# Designing a minibinder against a phosphorelay regulator-like protein

The starting design is a 73-residue minibinder with two helices joined by a flexible, acidic loop. It lies across a largely helical surface of its target, a protein from the fungal family Pyronemataceae that resembles multistep phosphorelay regulator 1. The target sequence may represent just one domain.

Target: MAPADPPAAAASPAETNANNTDAPTKDLDPKDIADMIDMATFDQILEMDDDDDKEFSRAIVTGFLEQAHETFEKMEESLTDKDLSALSSLGHFLKGSSATLGLINVKDYCEKIQHFGSQKDETGLRDLEEDECLESIKDSLKQMRVEFDRAERYFKKLYPGDE

Starting binder: QSAKELRQRILALAFLIRMEELSKGFEERRKQGGGDDDDDDEEEDELFRALFFKYLRELKSISDEMKELERRQ

This is the structural model for those sequences.
């Protein structure tokens, strides 16, 4: 059991260590959080909360997590069907909400999938062959799932009790 | 307790439905505009963000009203 007196007063609300589950960024390396979530963007949603339970932002993030899980499943199905048009639309659907929640890396992979699904390179400017696009989407989806899992773990700590 | 859980589920579902509507609207806009231009992507992102937060403020207002009605029970 860690003692409760790591002493810096400026750290006390956020830095009283492992005993406070209401400080969701406290147990996480700030550098790791900042490279997956643009907190200046996500804070705009958190500022809409007016209670200690963060009830409003919890509902929004919960809806986003459900949307993302459904989208990943549809992307896997569309990859099996080799349906690039569906993959482009799915990437576009998830890109907007990911960006607005501040999920930097998830948004970037969604954009790549959107472009590859339109048979363009990741910049959207050059045409690519269908098989190359499918392989690039498969790789992007794999990496996006990793980044999404990182963000989901952070959200689970932010909203304890949402199992 | 169960009113809070129902409220949160309603808000999450409303969010999902509206996000799907916004995404479909921007997909239609992209198809009509020919959408390969980087300037169009940036403008689209700004508009999406503005509509997203407008909707969130509307949802927040509904949430507050639901809480007030529950308090009167």

Every structure and binding effect described here is computed, not measured.

In the binder's first helix, Phe15 rests on target Ile60, Gly63 and Phe64, while Met19 meets target Ser97. In the second, Phe52, Phe53 and Leu56 cover a patch that includes target Ile45, Met48 and Thr100. The binder's Lys4, Arg7, Lys60 and Lys67 form salt bridges with an acidic edge made of target Asp50, Asp53 and Glu55.

Each trial modifies the best design so far, called the incumbent, and is compared with it. Residues belong to the binder unless marked as the target's.

## Trial 1

Problem: Does F53T favour or disfavour predicted binding?

Solution: It disfavours predicted binding and is not kept. In the second helix, Phe53 packs against target Gln44, Ile45 and Thr100, whereas threonine only grazes target Gln44. The small side chain probably leaves this patch uncovered. Glu27 also loses its hydrogen bond to target Ser89.

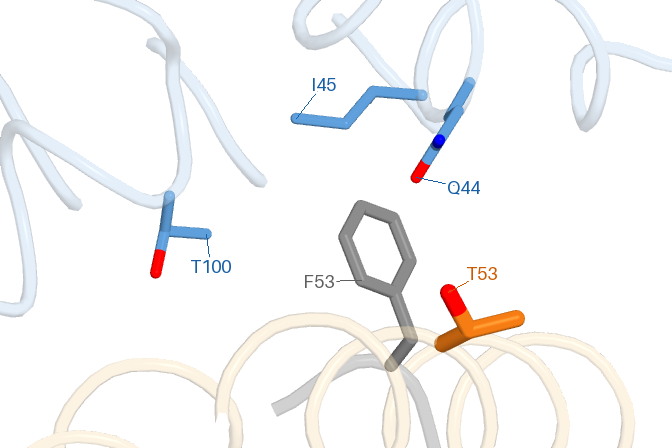
F53T beside target Gln44, Ile45 and Thr100, with the old side chain in gray, the new one in orange and target residues in blue. Throughout, dashed lines are the polar contacts of just the one model drawn; a bond that most other predictions lack is treated as absent in the text.

## Trial 2

Problem: Does Q8F leave modelled binding intact?

Solution: Yes, modelled binding is essentially untouched, so the incumbent stays. Gln8, early in the first helix, leans on target Glu55, while phenylalanine lies against target Arg58, Ala59 and Thr62. The ring seems to trade one modest surface contact for another of similar value.

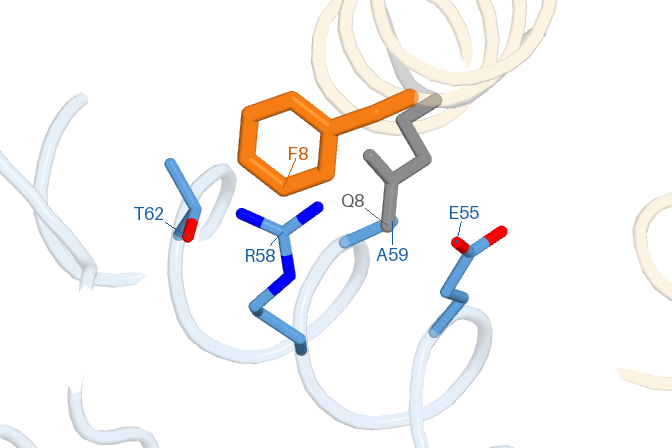
Q8F with target Glu55, Arg58, Ala59 and Thr62.

## Trial 3

Problem: Do E27D and R57Q together hurt predicted binding?

Solution: Yes, they hurt predicted binding, and both are dropped. Late in the first helix, the shorter Asp27 hydrogen-bonds to target His92 instead of target Ser89. In the second, Gln57 retains little of arginine's packing on target Met48. Either loss could matter, and new salt bridges to target Lys95 and Lys107 evidently do not compensate.

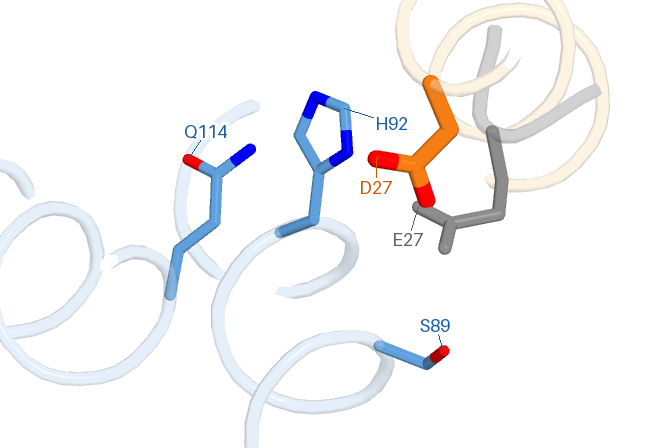
E27D with target Ser89, His92 and Gln114.

## Trial 4

Problem: Is R49E expected to give the target a stronger partner than the incumbent?

Solution: No, the expected partner is equivalent, and the change is set aside. Arg49, in the second helix, only brushes target Thr41 and Gln44, and glutamate makes no lasting contact. Reversing a charge that is so little engaged appears to cost nothing overall.

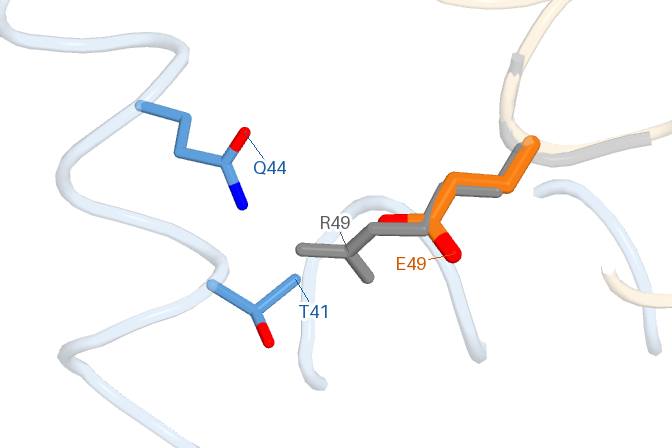
R49E with target Thr41 and Gln44.

## Trial 5

Problem: Is it true that the variant with M19H and D37L is predicted to bind more poorly than the incumbent?

Solution: No, it is predicted to bind more strongly and becomes the incumbent. Met19 simply packs on target Ser97. Histidine packs on target Gln67, Phe93 and Ser97, hydrogen-bonding to the first and to the backbone of the other two. A ring with polar nitrogens plausibly suits this partly polar site. Loop position 37 has no steady contact before or after, so His19 is the likelier cause, though it is not tested alone.

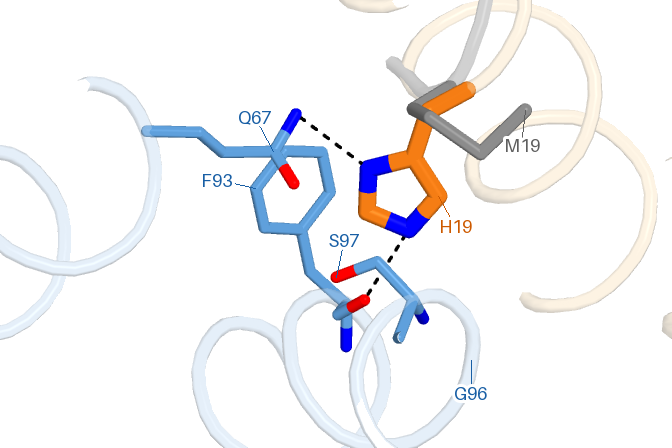
M19H with target Gln67, Phe93, Gly96 and Ser97.

## Trial 6

Problem: With Q8K, F15D, D38W and L59Y, does the modelled binder hold more tightly or more loosely?

Solution: Far more loosely in the model, so the incumbent stands. Asp15 gives up the ring's contacts with target Ile60, Gly63 and Phe64. Lys8 and Tyr59 lose touch with target Glu55 and Phe56 respectively, and loop residue Trp38 merely skims target Gln114. The whole binder shifts. A charge facing a nonpolar patch is a likely culprit, although the changes cannot be separated.

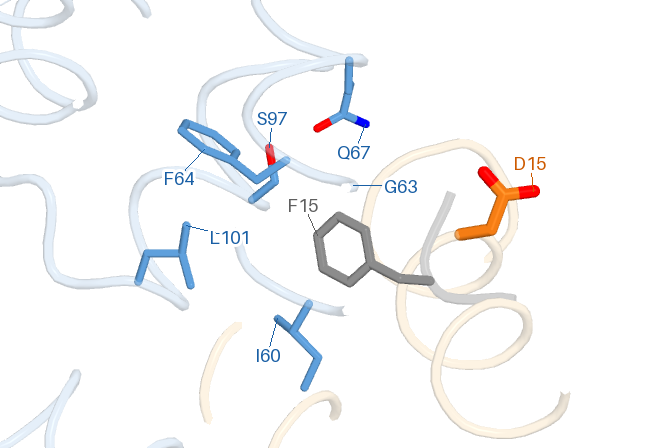
F15D with target Ile60, Gly63, Phe64 and their neighbours.

## Trial 7

Problem: Does combining K4R, F15K, E27G and K60R favour or disfavour predicted binding?

Solution: It strongly disfavours predicted binding and is discarded. No reliable placement emerges, so only the old contacts can guide us. The arginines preserve the charges that pair with target Asp53 and Asp50. However, Lys15 puts a charge where a ring sat, and Gly27 has no side chain to bond with target Ser89 and His92. These two seem the more damaging.

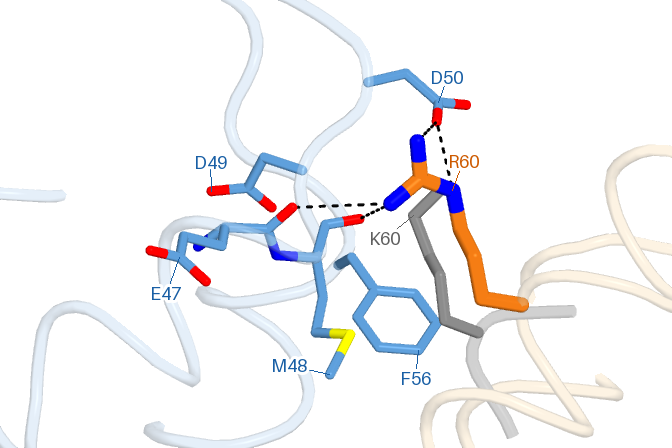
K60R with target Met48, Asp50, Phe56 and nearby residues.

## Trial 8

Problem: Do Q8K, A12W, D36Y and K60M leave modelled binding intact?

Solution: No, they severely impair modelled binding, and none is kept. The model cannot settle on a bound arrangement. Ala12 sits just off target Ala59 and Gly63, where tryptophan may be too large, and Met60 cannot form lysine's salt bridge to target Asp50. Any effect of replacing Gln8, beside target Glu55, or the uninvolved loop residue Asp36 is unresolved.

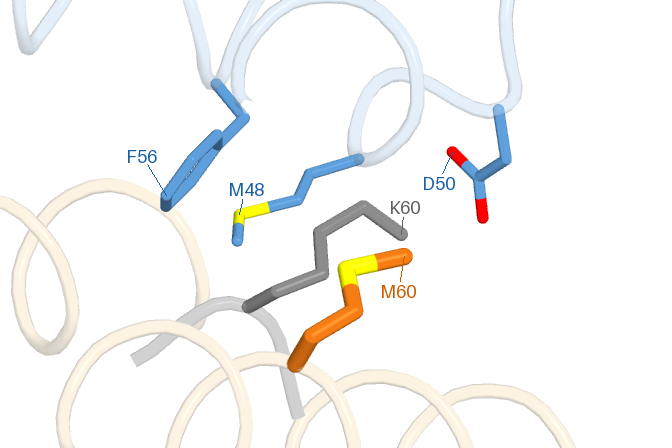
K60M with target Met48, Asp50 and Phe56.

## Trial 9

Problem: Do E20I and E27N hurt predicted binding?

Solution: Yes, predicted binding suffers greatly, and the incumbent remains. Ile20, in the first helix, packs on target Phe93 as glutamate did. Asn27 keeps the hydrogen bond to target His92 but loses target Ser89, suggesting that it is too short. Leu16 also leaves target Gly63. These modest differences do not fully explain so large a drop.

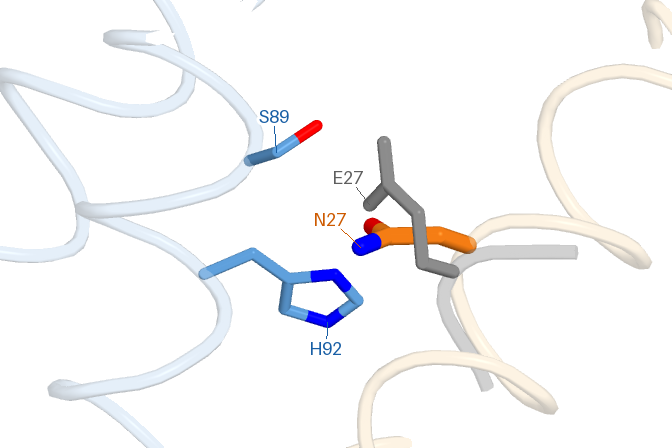
E27N with target Ser89 and His92.

## Trial 10

Problem: Are L16I, F26P, D38S and D64N expected to give the target a stronger partner?

Solution: No, a weaker one is expected, so they are dropped. Ile16 keeps leucine's packing on target Gly63 and Gln67, Ser38 stays clear of the target, and Asn64 removes a like charge near target Asp50. Pro26 hardly meets target His92, much like phenylalanine, but proline may distort the first helix. That could explain why His19 loses its bond to the backbone of target Ser97.

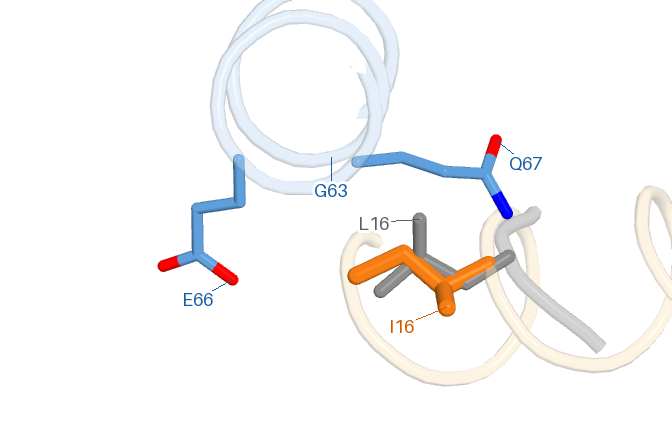
L16I with target Gly63, Glu66 and Gln67.

## Trial 11

Problem: Is it true that F15M, F26Y, D38Y and L56M make a poorer predicted binder than the incumbent?

Solution: Yes, a much poorer predicted binder, which is not carried forward. Met15 holds target Ile60 but loses target Gly63 and Phe64, and His19 parts from target Gln67. Met56 exchanges target Ile60 for target Phe56, while neither tyrosine makes steady contact. Hydrophobicity alone may be insufficient at position 15, where a flat ring covers more surface.

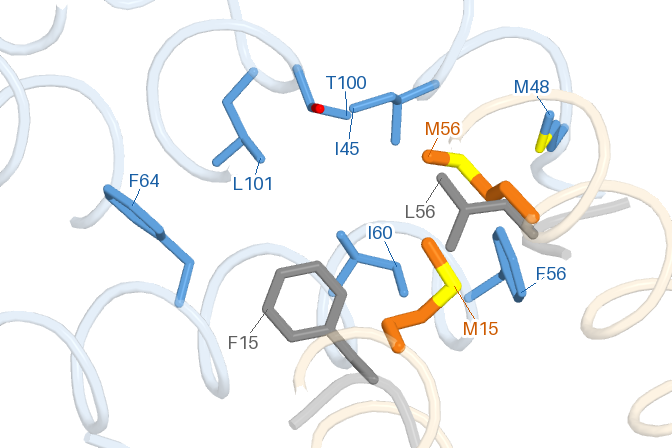
L56M and F15M with target Ile45, Met48, Phe56, Ile60, Phe64 and their neighbours.

## Trial 12

Problem: Do K4Q, L16G, D38N and L56E tighten or loosen modelled binding?

Solution: They loosen modelled binding drastically and are discarded. No dependable complex is obtained. Glu56 brings a charge to the site where leucine meets target Ile45, Met48 and Ile60. Gly16 removes a packing side chain and may weaken the helix, and Gln4 cannot form a salt bridge with target Asp53. All are plausible causes, more so than the loop change at 38.

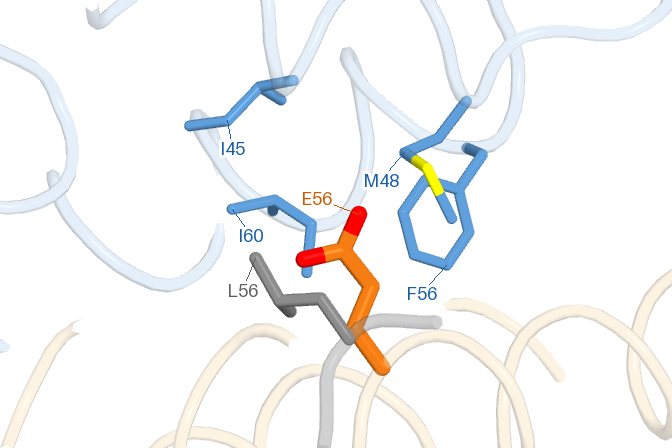
L56E with target Ile45, Met48, Phe56 and Ile60.

## Trial 13

Problem: Does combining K4Y, L16Y, H19L and L59Y favour or disfavour predicted binding?

Solution: It disfavours predicted binding, so the incumbent holds. Tyr16 gains contacts with target Ile60 and Phe64, but Leu19 loses all of histidine's hydrogen bonds. Tyr4 replaces the salt bridge to target Asp53 with a hydrogen bond to target Glu55, and Tyr59 scarcely reaches target Phe56. The result is consistent with a need for polar contacts at 19, without isolating it.

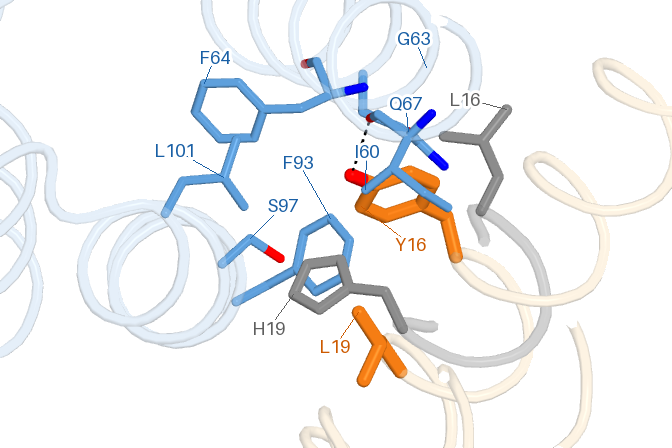
L16Y and H19L with target Ile60, Phe64, Gln67, Phe93, Ser97 and nearby residues.

## Trial 14

Problem: Does A12V leave modelled binding intact?

Solution: Yes, and it improves modelled binding, giving a new incumbent. Alanine only approaches target Ala59 and Gly63, whereas valine packs against target Ala59 and Thr62. Its extra methyl groups probably fill a small gap between the helices. As the only change, it earns the credit.

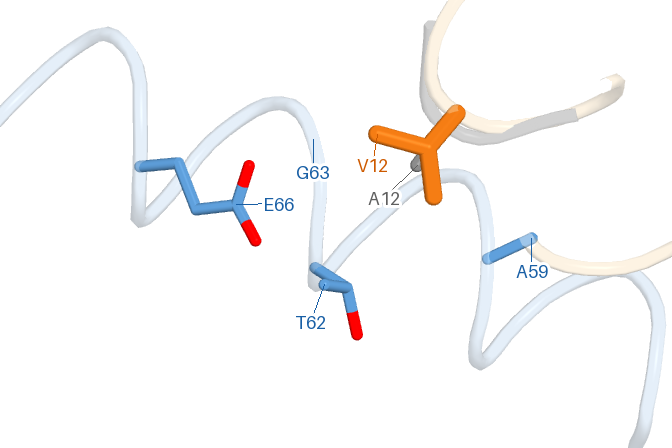
A12V with target Ala59, Thr62, Gly63 and Glu66.

## Trial 15

Problem: Does S63W hurt predicted binding?

Solution: Yes, it hurts predicted binding and is not kept. Ser63, late in the second helix, has no steady contact, while tryptophan packs on target Glu55 and Phe56. Elsewhere, salt bridges form, but Arg49 and Phe53 lose target Ala99 and Thr41 respectively. The bulky ring may nudge the helix, though the contacts offer no clear explanation.

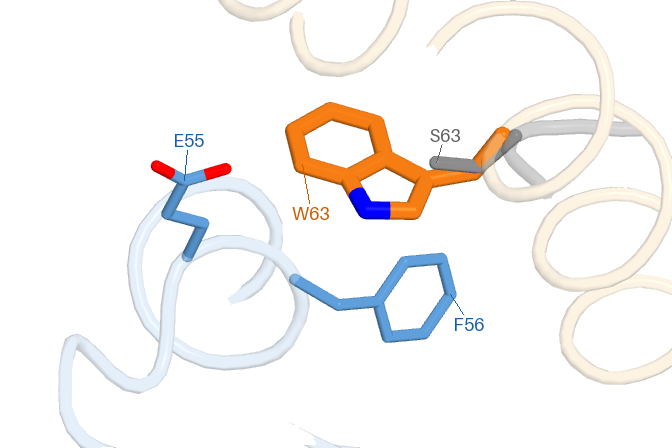
S63W with target Glu55 and Phe56.

## Trial 16

Problem: Are K4N, F15V, L16S and E27T expected to give the target a stronger partner?

Solution: No, the expected partner is weaker, and the incumbent stays. Asn4 loses target Asp53 and Glu55, Val15 retains only target Ile60, Ser16 moves from target Gly63 to target Gln67, and Thr27 loses target Ser89. Every side chain is smaller, so the first helix probably loses reach along its length.

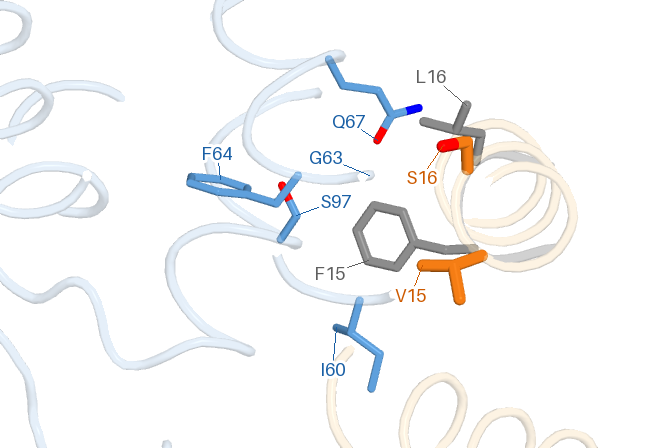
F15V and L16S with target Ile60, Gly63, Phe64, Gln67 and Ser97.

## Trial 17

Problem: Is it true that the variant with F15Y, L16Q, E27Q and R49F is predicted to bind more poorly?

Solution: No, it is predicted to bind more strongly and takes over as incumbent. Tyr15 preserves the ring's packing on target Ile60, Gly63 and Phe64. Gln16 keeps leucine's contact with target Gly63 and adds hydrogen bonds to that residue's backbone and to target Glu66.

Gln27, as long as glutamate, keeps the bond to target Ser89, adds one to its backbone, and packs on target His92 instead of bonding to it. Phe49 covers target Thr41 and Thr100, where arginine lay on target Ala99 and Thr100. The gain may come from retaining shape while adding polar contacts, but belongs to the set as a whole.

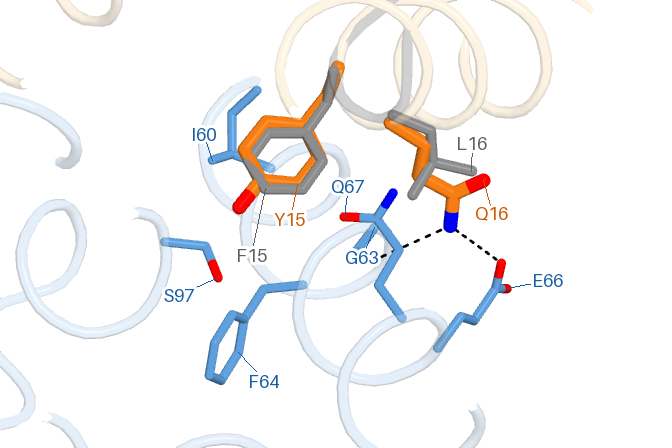
F15Y and L16Q with target Ile60, Gly63, Phe64, Glu66, Gln67 and Ser97.

## Trial 18

Problem: With V12L, F48T, F53Y and K60I, does the modelled binder hold more tightly or more loosely?

Solution: Much more loosely in the model, so all are dropped. With no trustworthy placement, the causes are uncertain. Leu12 may overfill valine's niche, and Thr48 removes the ring lying on target Gly96. Tyr53 brings a hydroxyl toward target Ile45 and Met48, and Ile60 cannot pair with the charge of target Asp50.

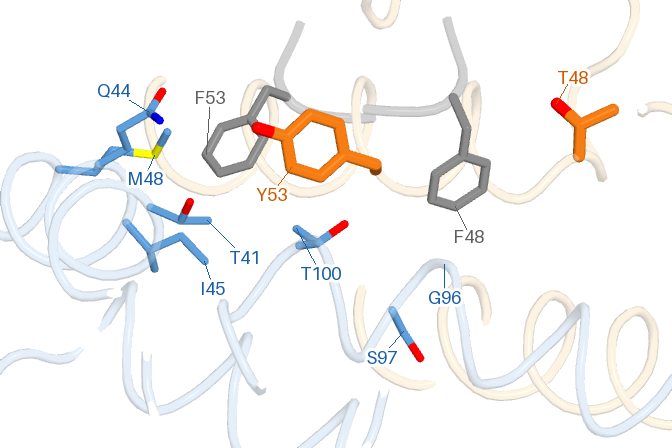
F53Y and F48T, with the variant laid onto the earlier design's pose, beside target Gln44, Ile45, Met48, Gly96, Thr100 and their neighbours.

## Trial 19

Problem: Does I17Q favour or disfavour predicted binding?

Solution: It does neither in the prediction, and the incumbent is retained. Position 17 lies in the first helix, but neither side chain makes steady contact with the target, which probably explains the indifference.

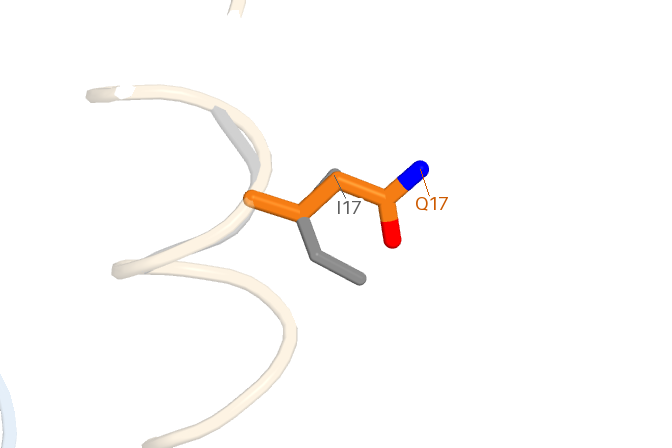
I17Q, with no target residue close enough to be drawn.

## What this target wants from a binder

The best design comes from trial 17 and carries A12V, F15Y, L16Q, M19H, E27Q, D37L and R49F. It is predicted to bind far better than the starting design, with a confidently modelled interface.

Final binder: QSAKELRQRILVLAYQIRHEELSKGFQERRKQGGGDLDDDDEEEDELFFALFFKYLRELKSISDEMKELERRQ

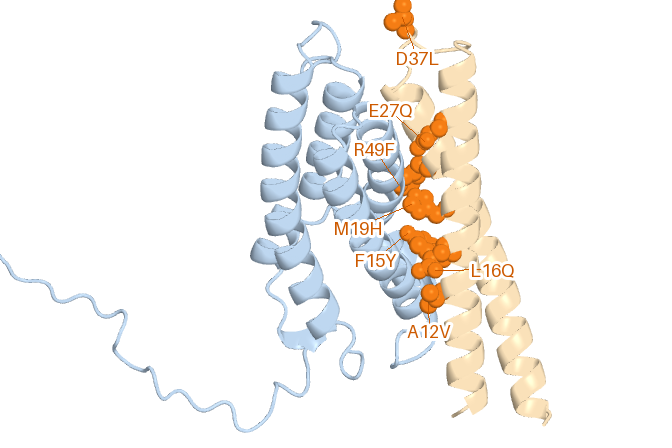
The whole final complex, with the target in pale blue, the binder in pale orange and side chains that differ from the start as orange spheres.

Along the first helix, the predictions favour valine at 12 against target Ala59 and Thr62, and an aromatic ring at 15 over target Ile60, Gly63 and Phe64. They favour polar side chains beyond that: glutamine at 16 near target Glu66, histidine at 19 between target Gln67 and Phe93, and glutamine or glutamate at 27, long enough to reach target Ser89.

On the second helix, the favoured designs present phenylalanines at 48, 49, 52 and 53 and leucines at 56 and 59, spanning the surface from target Gly96 and Thr100 to target Met48 and Phe56. They also keep positive charges at 4, 7, 60 and 67 facing the target's acidic edge.

The predictions argue against shrinking Phe53 or placing tryptophan at 63. More tentatively, because these changes come in groups, they argue against charges at 15 or 56, residues larger than valine at 12, short side chains at 27, proline within the first helix and replacing Lys60. Added contact alone is not enough: the predictions favour side chains that match the size and polarity of the surface they face.